# Designing a minibinder against potassium binding protein Kbp

The target is the bacterial potassium binding protein Kbp.

Target sequence: MGLFDFFRRDAGKKLGGTETPDAEHIKAEVGRLGLDVQGLDVAVNGDTVTVKGQAASQEAKEKAVLVAGNVHGVSKVEEQITVAQAQPESQFYTVQSGDTLSKVAKQFYHDANKYPAIFDANRPMLKDPDEIYPGQVLRIPPAA

Starting binder sequence: SPFEGLSGEELDEIFPYFRAFEQYLERRERQGEIDEDYRRDKAEVEYYFKQFRRIYREYKRRKQ

Folding the sequences together gives this model.
Amino acid sequence: MGLFDFFRRDAGKKLGGTETPDAEHIKAEVGRLGLDVQGLDVAVNGDTVTVKGQAASQEAKEKAVLVAGNVHGVSKVEEQITVAQAQPESQFYTVQSGDTLSKVAKQFYHDANKYPAIFDANRPMLKDPDEIYPGQVLRIPPAA
Amino acid sequence: SPFEGLSGEELDEIFPYFRAFEQYLERRERQGEIDEDYRRDKAEVEYYFKQFRRIYREYKRRKQ
Repeated sequence: MGLFDFFRRDAGKKLGGTETPDAEHIKAEVGRLGLDVQGLDVAVNGDTVTVKGQAASQEAKEKAVLVAGNVHGVSKVEEQITVAQAQPESQFYTVQSGDTLSKVAKQFYHDANKYPAIFDANRPMLKDPDEIYPGQVLRIPPAA
Repeated sequence: SPFEGLSGEELDEIFPYFRAFEQYLERRERQGEIDEDYRRDKAEVEYYFKQFRRIYREYKRRKQ
């Protein structure tokens, strides 16, 4: 398709094949989403991002990690985020081609109808349950 | 629409590029680089991504 070729050509030029992740963008995005992480510090070394801080909750910590991990060019997140009170941890899942939230819910909860729990756990970064894409990292909370 | 007739695999292949380009534009906006090129790029992405989103959401609903 000529239009697809256009986006590949122009996107490659503007995104840069060697462009490193932007630490300031990651910090700004965590702040914009209202994630309560005090003392937030972000460092980039190649395709690895290190995130430090004091999160108000396990959810805030996990979402901050997701923000960093879903930035273009990031392959690995090393988190050094403390949480004041121990809370159950979510699993992280990288979306595969052909996945839907229903299929992911069936995989992790054995019930495709539980996909709204996954959607809610990834808000506000995920704006529509039908807009997950390959390579996107999702947090999968423990089954309720 | 230029995206009609594409397979689910092709649609899945395209969506990450739209997300990456959105992140690029957001970075430029934050850094105050809102020039003629930025406005043109943003308008073009918004135009095509709006069309793509409708088709992509339909594809995902059919897969459920």

All structures and binding effects described here are computed predictions, and none has been measured.

## Round 1

Q: Binder R27 forms a salt bridge with target E19 and rests against H25, while binder Y59 only grazes target G98. Does R27N+Y59L reduce predicted binding?

A: No, predicted binding holds, and the starting design remains the reference. N27 gives up the salt bridge but hydrogen-bonds to target H25, while L59 makes no lasting contact. Nearby, binder Q23 gains packing, and it and R30 each lose a hydrogen bond. These changes may roughly cancel.

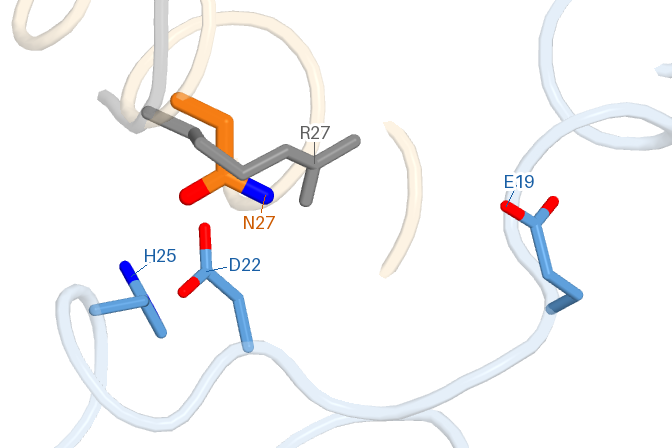
R27N is shown near target E19, D22 and H25, with the old side chain gray, the new one orange and target residues blue. Only one of the repeated predictions is pictured each time, with dashes for its possible hydrogen bonds; some don't hold up in repeat predictions, and the text doesn't count them.

## Round 2

Q: Binder R53, in the second helix, lies against target E131 and forms a salt bridge with it. Please excuse the basic question, but what does R53V do to predicted affinity?

A: It reduces it sharply, and the model finds no reliable binding position. Valine is short and nonpolar, so it probably cannot give E131 the polar partner that arginine does.

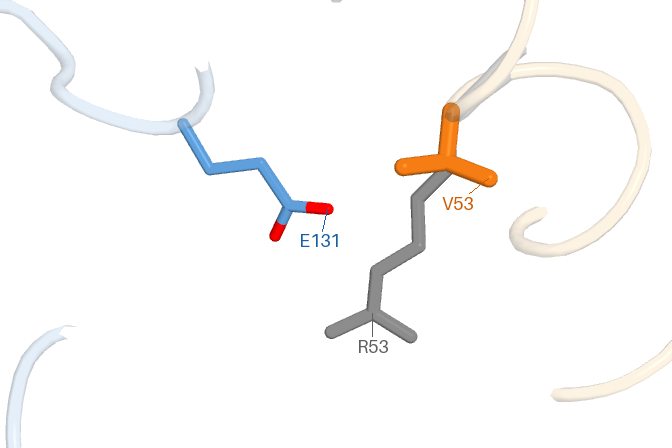
R53V is overlaid on the reference pose beside target E131.

## Round 3

Q: In the first helix, binder D12 hydrogen-bonds to target S97 and the G98 backbone and touches P134. Binder F15 lies against target E131 and Y133. Can you assess whether D12Q+F15N damages binding?

A: It does; predicted binding suffers badly, and the pose becomes uncertain. The pair removes both a charged hydrogen-bond acceptor and a hydrophobic surface, and either loss could be responsible.

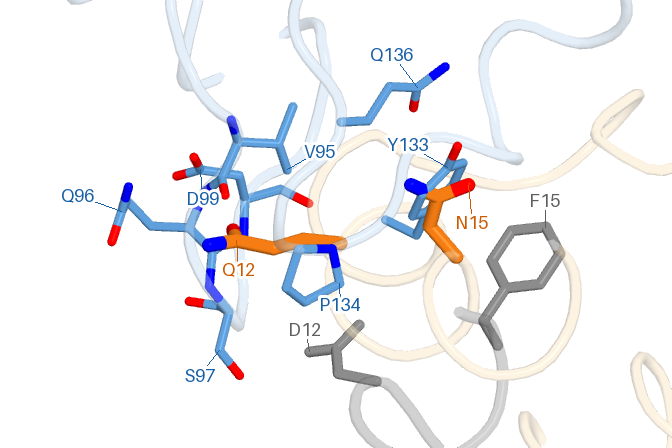
D12Q+F15N is overlaid on the reference pose near target S97, Y133 and P134.

## Round 4

Q: Binder F15 touches target E131 and Y133, while binder R57 meets target D130 and forms salt bridges with D128 and E131. Does F15Y+R57H reduce binding?

A: Yes, predicted binding falls steeply, leaving no trustworthy pose. Histidine is shorter than arginine and mostly neutral, which may suit this acidic loop poorly, though the tyrosine's hydroxyl could also contribute.

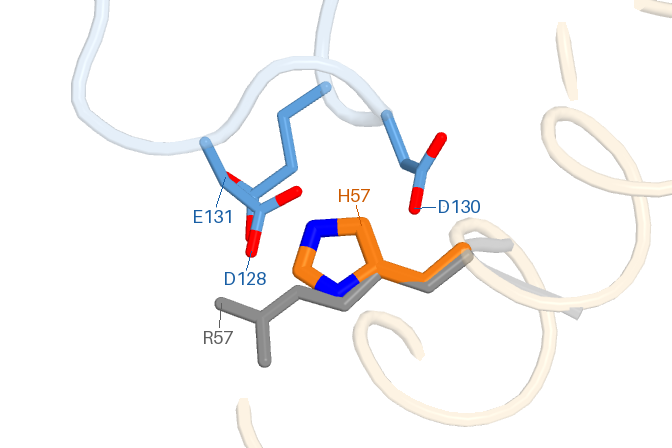
R57H is overlaid on the reference pose beside target D128, D130 and E131.

## Round 5

Q: Binder D12 hydrogen-bonds to target S97 and G98, and binder R19 leans on target Y133. What does D12R+R19M do to affinity?

A: It greatly reduces predicted affinity, and the binder cannot be placed with confidence. An arginine side chain cannot accept hydrogen bonds as aspartate does. That is a plausible cause, but R19M may share the blame.

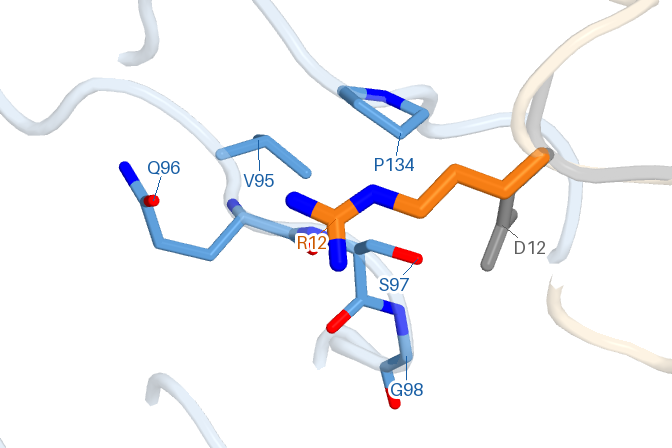
D12R is overlaid on the reference pose near target S97, G98 and P134.

## Round 6

Q: Binder D12 offers a carboxylate to the target's S97–G98 loop, and asparagine is an amide of nearly the same shape. Would you judge that D12N damages binding?

A: It does; modelled binding suffers severely, with no dependable pose. This substitution stands alone, so the effect belongs to position 12. The loop seems to need the negative charge, or both accepting oxygens, as well as the shape.

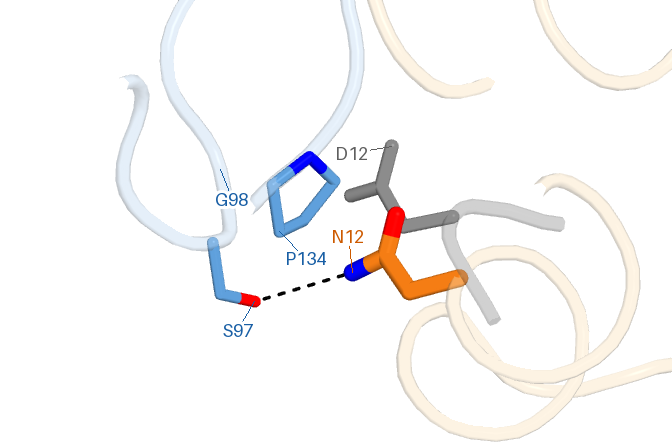
D12N is shown with target S97, G98 and P134.

## Round 7

Q: The ring of binder F15 sits against target E131 and Y133. Does F15M reduce binding?

A: No, it increases predicted binding, and F15M joins the reference. Methionine touches the same target residues, so the contacts alone do not explain the gain. Its flexible chain may settle against them more comfortably than a rigid ring.

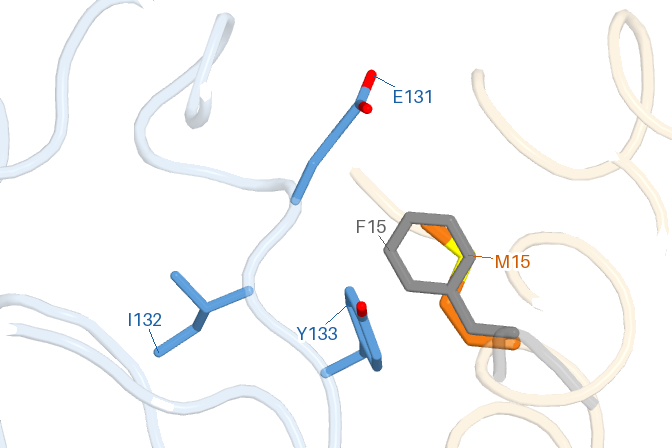
F15M is shown with target E131, I132 and Y133.

## Round 8

Q: Binder D12 engages target S97, G98 and P134. The binder's last residue, Q64, touches target T100 and hydrogen-bonds to S102 and D130. What happens to affinity with D12Q+Q64N?

A: Predicted affinity drops far below the reference, and no clear pose emerges. Another neutral amide at position 12 could be enough to explain this, although shortening Q64 may add to the loss.

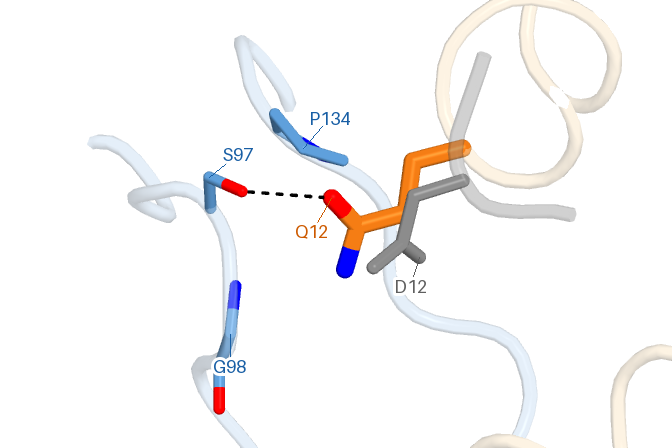
D12Q is shown with target S97, G98 and P134.

## Round 9

Q: Binder F21 nestles among target F6, F7, A11, K14 and L15, while binder R53 pairs with target E131. In your assessment, does F21I+R53H damage binding?

A: It doesn't; predicted binding is stable, and the reference is unchanged. I21 touches only target F7. H53 lies against target E131 and hydrogen-bonds to it, although binder R57 loses its salt bridge there. Set beside valine in round 2, this suggests that a polar partner for E131 can suffice at position 53.

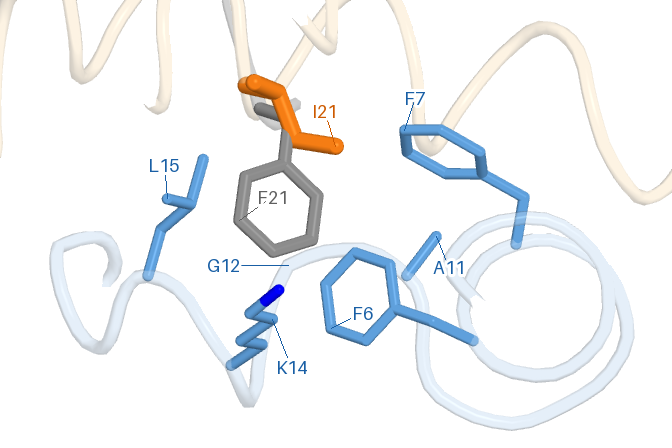
F21I is shown with target F6, F7, A11, K14 and L15.

## Round 10

Q: Binder P16 rests on target Y133, and binder F21 covers the target's helical patch around A11. Does P16N+F21Y reduce binding?

A: Yes, it reduces predicted binding greatly. N16 keeps the Y133 contact and adds a hydrogen bond to the target's P134 backbone, but Y21 merely brushes target K14 and L15. Binder D12 also loses its packing against target S97. The hydroxyl may fit the largely nonpolar patch poorly, or removing proline may shift the helix.

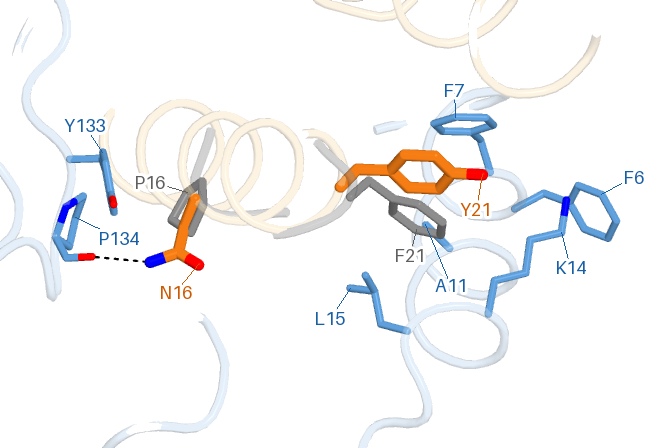
P16N+F21Y is shown with target F7, A11, K14, L15, Y133 and P134.

## Round 11

Q: Binder E13 forms a salt bridge with target R8, as binder R53 does with target E131. Forgive a simple question, but what does E13D+R53S do to affinity?

A: It cuts predicted affinity heavily and leaves the pose unresolved. Serine is polar but probably too short to reach E131 as arginine and histidine do. The shorter acid at position 13 may also matter.

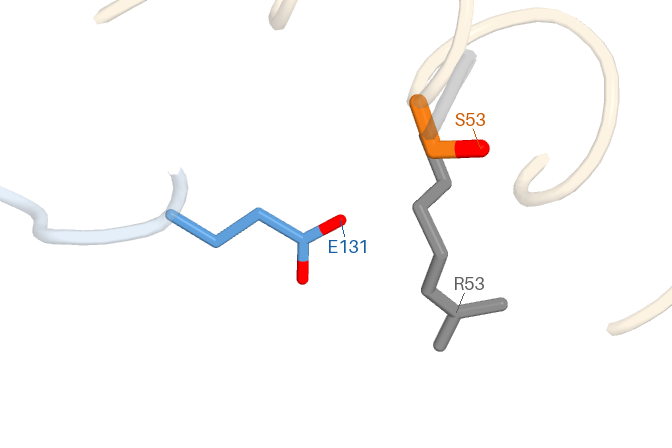
R53S is shown beside target E131.

## Round 12

Q: Binder P16 touches target Y133, and binder R57 spans target D128, D130 and E131. Can you assess whether P16V+R57M damages binding?

A: It does; computed binding suffers greatly. V16 meets target P134 instead, and M57 touches only D130, without the salt bridges. Binder R53 gains a bridge to target D128, but binder D12 loses packing against target S97, and binder Q64 its hydrogen bond to target S102. Both the lost charge and the lost proline are plausible causes.

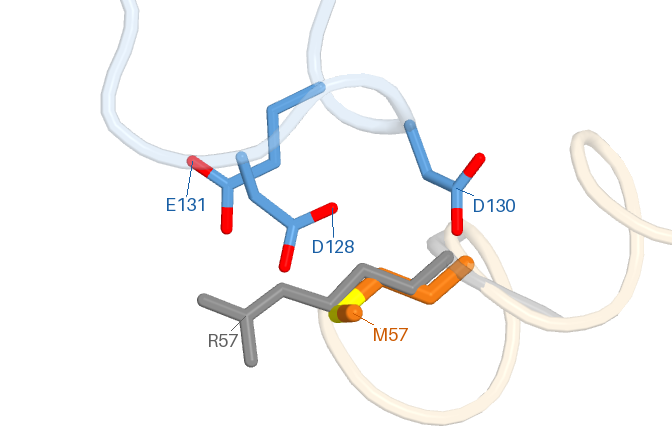
R57M is shown with target D128, D130 and E131.

## Round 13

Q: Binder D12 hydrogen-bonds to target S97 and G98, whereas binder E26 hardly reaches target H25. Does D12S+E26Q reduce binding?

A: Yes, predicted binding is much weaker. S12 still touches target P134 but makes neither hydrogen bond, and Q26 only skims target H25 and E29. Given round 6, losing the aspartate is the likelier cause.

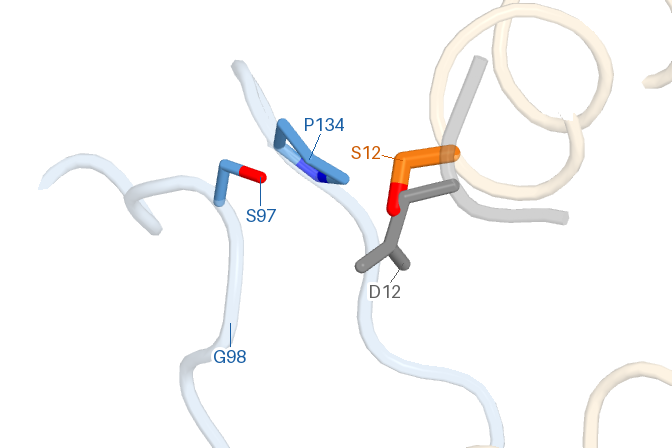
D12S is shown with target S97, G98 and P134.

## Round 14

Q: Binder Q23, in the first helix, hydrogen-bonds to the backbone of target N70 and H72 and touches V71. What does Q23T do to affinity?

A: It reduces predicted affinity, plainly but not drastically. T23 makes only glancing contact with target H25, and binder R27 stops packing against target D22. Threonine appears too short to reach the loop backbone that glutamine's amide engages.

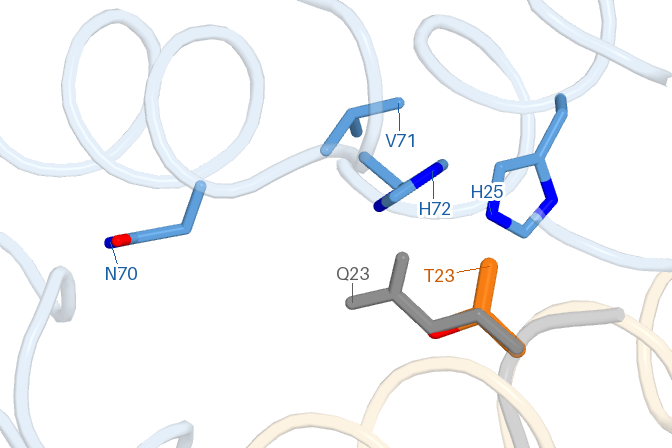
Q23T is shown with target H25, N70, V71 and H72.

## Round 15

Q: Binder Y56, in the second helix, lies against target E131 and hydrogen-bonds to the I132 backbone. Would you judge that Y56L damages binding?

A: It does; predicted binding suffers severely, and the model settles on no convincing pose. Leucine lacks both the ring and the hydroxyl, so it presumably cannot combine packing with a hydrogen bond as tyrosine does.

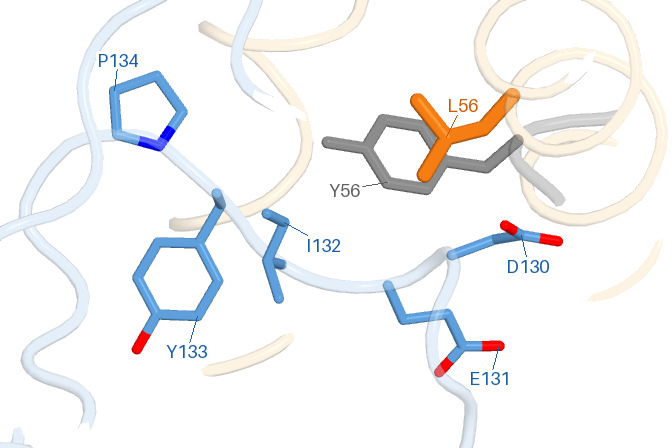
Y56L is shown with target D130, E131, I132 and Y133.

## Round 16

Q: Binder P16 contacts target Y133, and binder F18 contacts target F7. Does P16E+F18L reduce binding?

A: Yes, it reduces modelled binding by a wide margin. Both new residues keep those partners, and binder E10 gains contact with target F4, so the contacts explain little. As with the other P16 replacements, binder D12 loses packing against target S97. Proline may help position D12, though F18L could also be costly.

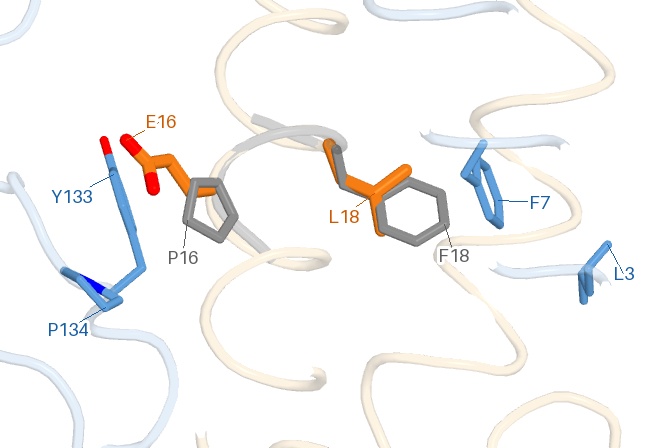
P16E+F18L is shown with target L3, F7, Y133 and P134.

## Round 17

Q: Binder D12 holds the target's S97–G98 loop. Binder K60 hydrogen-bonds to the backbone of target D99 and touches T100 and D130. What does D12H+K60F do to affinity?

A: It lowers expected affinity drastically, with no reliable placement of the binder. Losing the carboxylate at position 12 may be sufficient, so the cost of a nonpolar ring at position 60 remains unknown.

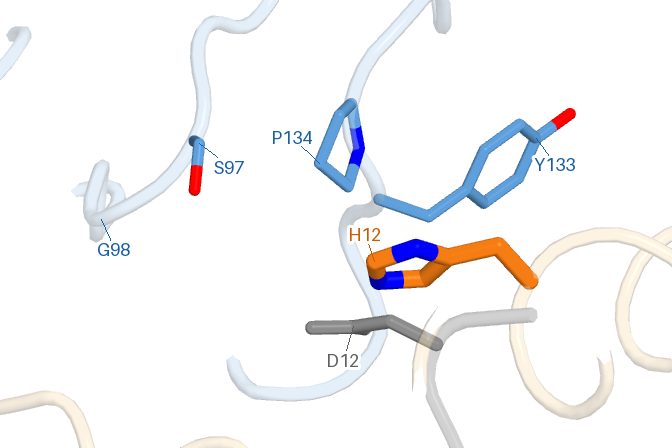
D12H is shown with target S97, G98, Y133 and P134.

## Round 18

Q: Binder Y17 leans on target F7, and binder D41, in the second helix, forms a salt bridge with target K14. In your assessment, does Y17L+D41L damage binding?

A: It doesn't; predicted binding improves, and both substitutions enter the reference. L17 rests against target A11, L41 has no persistent target contact, and binder A20 loses touch with target L15. Leucine at 17 may fit this nonpolar helical surface better, but the pair does not isolate its effect.

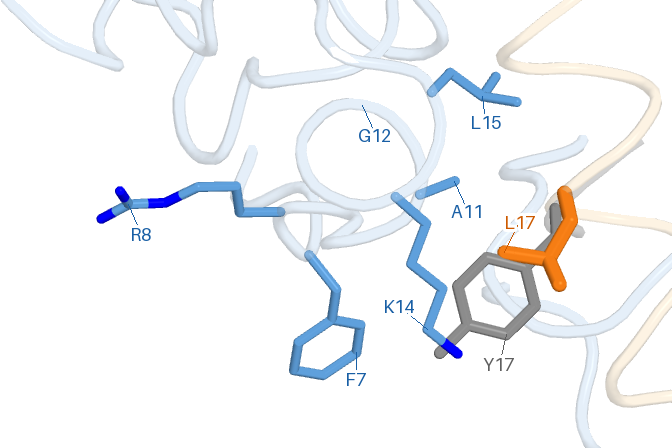
Y17L is shown with target F7, A11, K14 and L15.

## Round 19

Q: Binder R30, late in the first helix, forms a salt bridge with target D22 and a hydrogen bond with H25. Binder L41 has no steady partner on the target. Does R30L+L41D reduce binding?

A: No, it increases predicted binding, and this variant becomes the reference. L30 lies against target E24, H25 and A28, while the restored D41 regains its bridge to target K14. Binder A20, F21 and Q23 gain packing against target L15, K14 and H25, respectively. Closer packing, the recovered bridge or both may account for the gain.

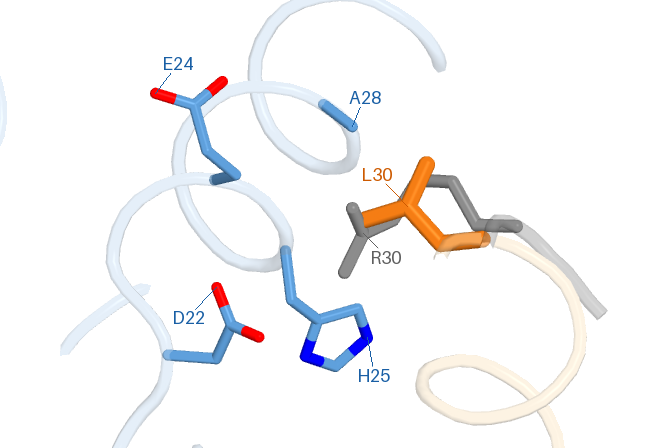
R30L is shown with target D22, E24, H25 and A28.

## What Kbp wants from a binder

The best design overall is the round 19 variant, F15M+Y17L+R30L relative to the start. It is predicted to bind far better than the starting design, with a confidently modelled interface.

Final sequence: SPFEGLSGEELDEIMPLFRAFEQYLERRELQGEIDEDYRRDKAEVEYYFKQFRRIYREYKRRKQ

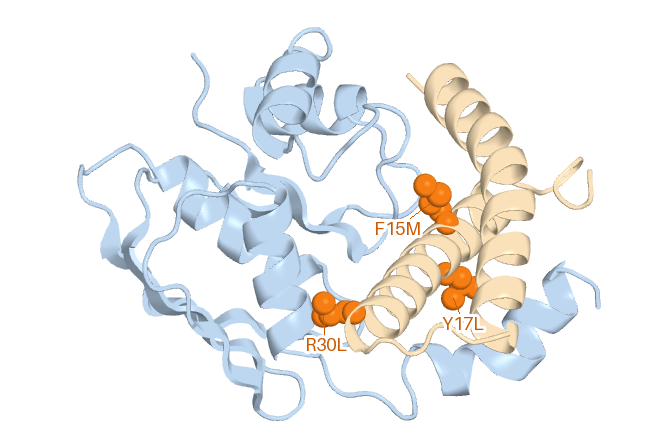
The final complex is shown with the target pale blue, the binder pale orange and the side chains of F15M+Y17L+R30L as orange spheres.

Along the binder's first helix, the predictions favor aspartate at 12 for the target's S97–G98 loop, methionine at 15 against target E131 and Y133, and glutamine at 23 to reach the backbone of target N70 and H72. They also favor proline at 16 and leucines at 17 and 30, though that evidence comes only from paired substitutions. Position 21 appears to suit a nonpolar side chain, either phenylalanine or isoleucine.

Along the second helix, they favor polar partners for the target's acidic loop from D128 to I132: arginine or possibly histidine at 53, tyrosine at 56 and probably arginine at 57. The best design also pairs binder D41 with target K14, although that bridge seems dispensable.

The predictions argue most clearly against replacing binder D12, even with asparagine, putting a small side chain at 23 or 53, and trading Y56 for leucine. With less certainty, they also discourage removing proline at 16, adding a hydroxyl at 21 and losing the positive charge at 57.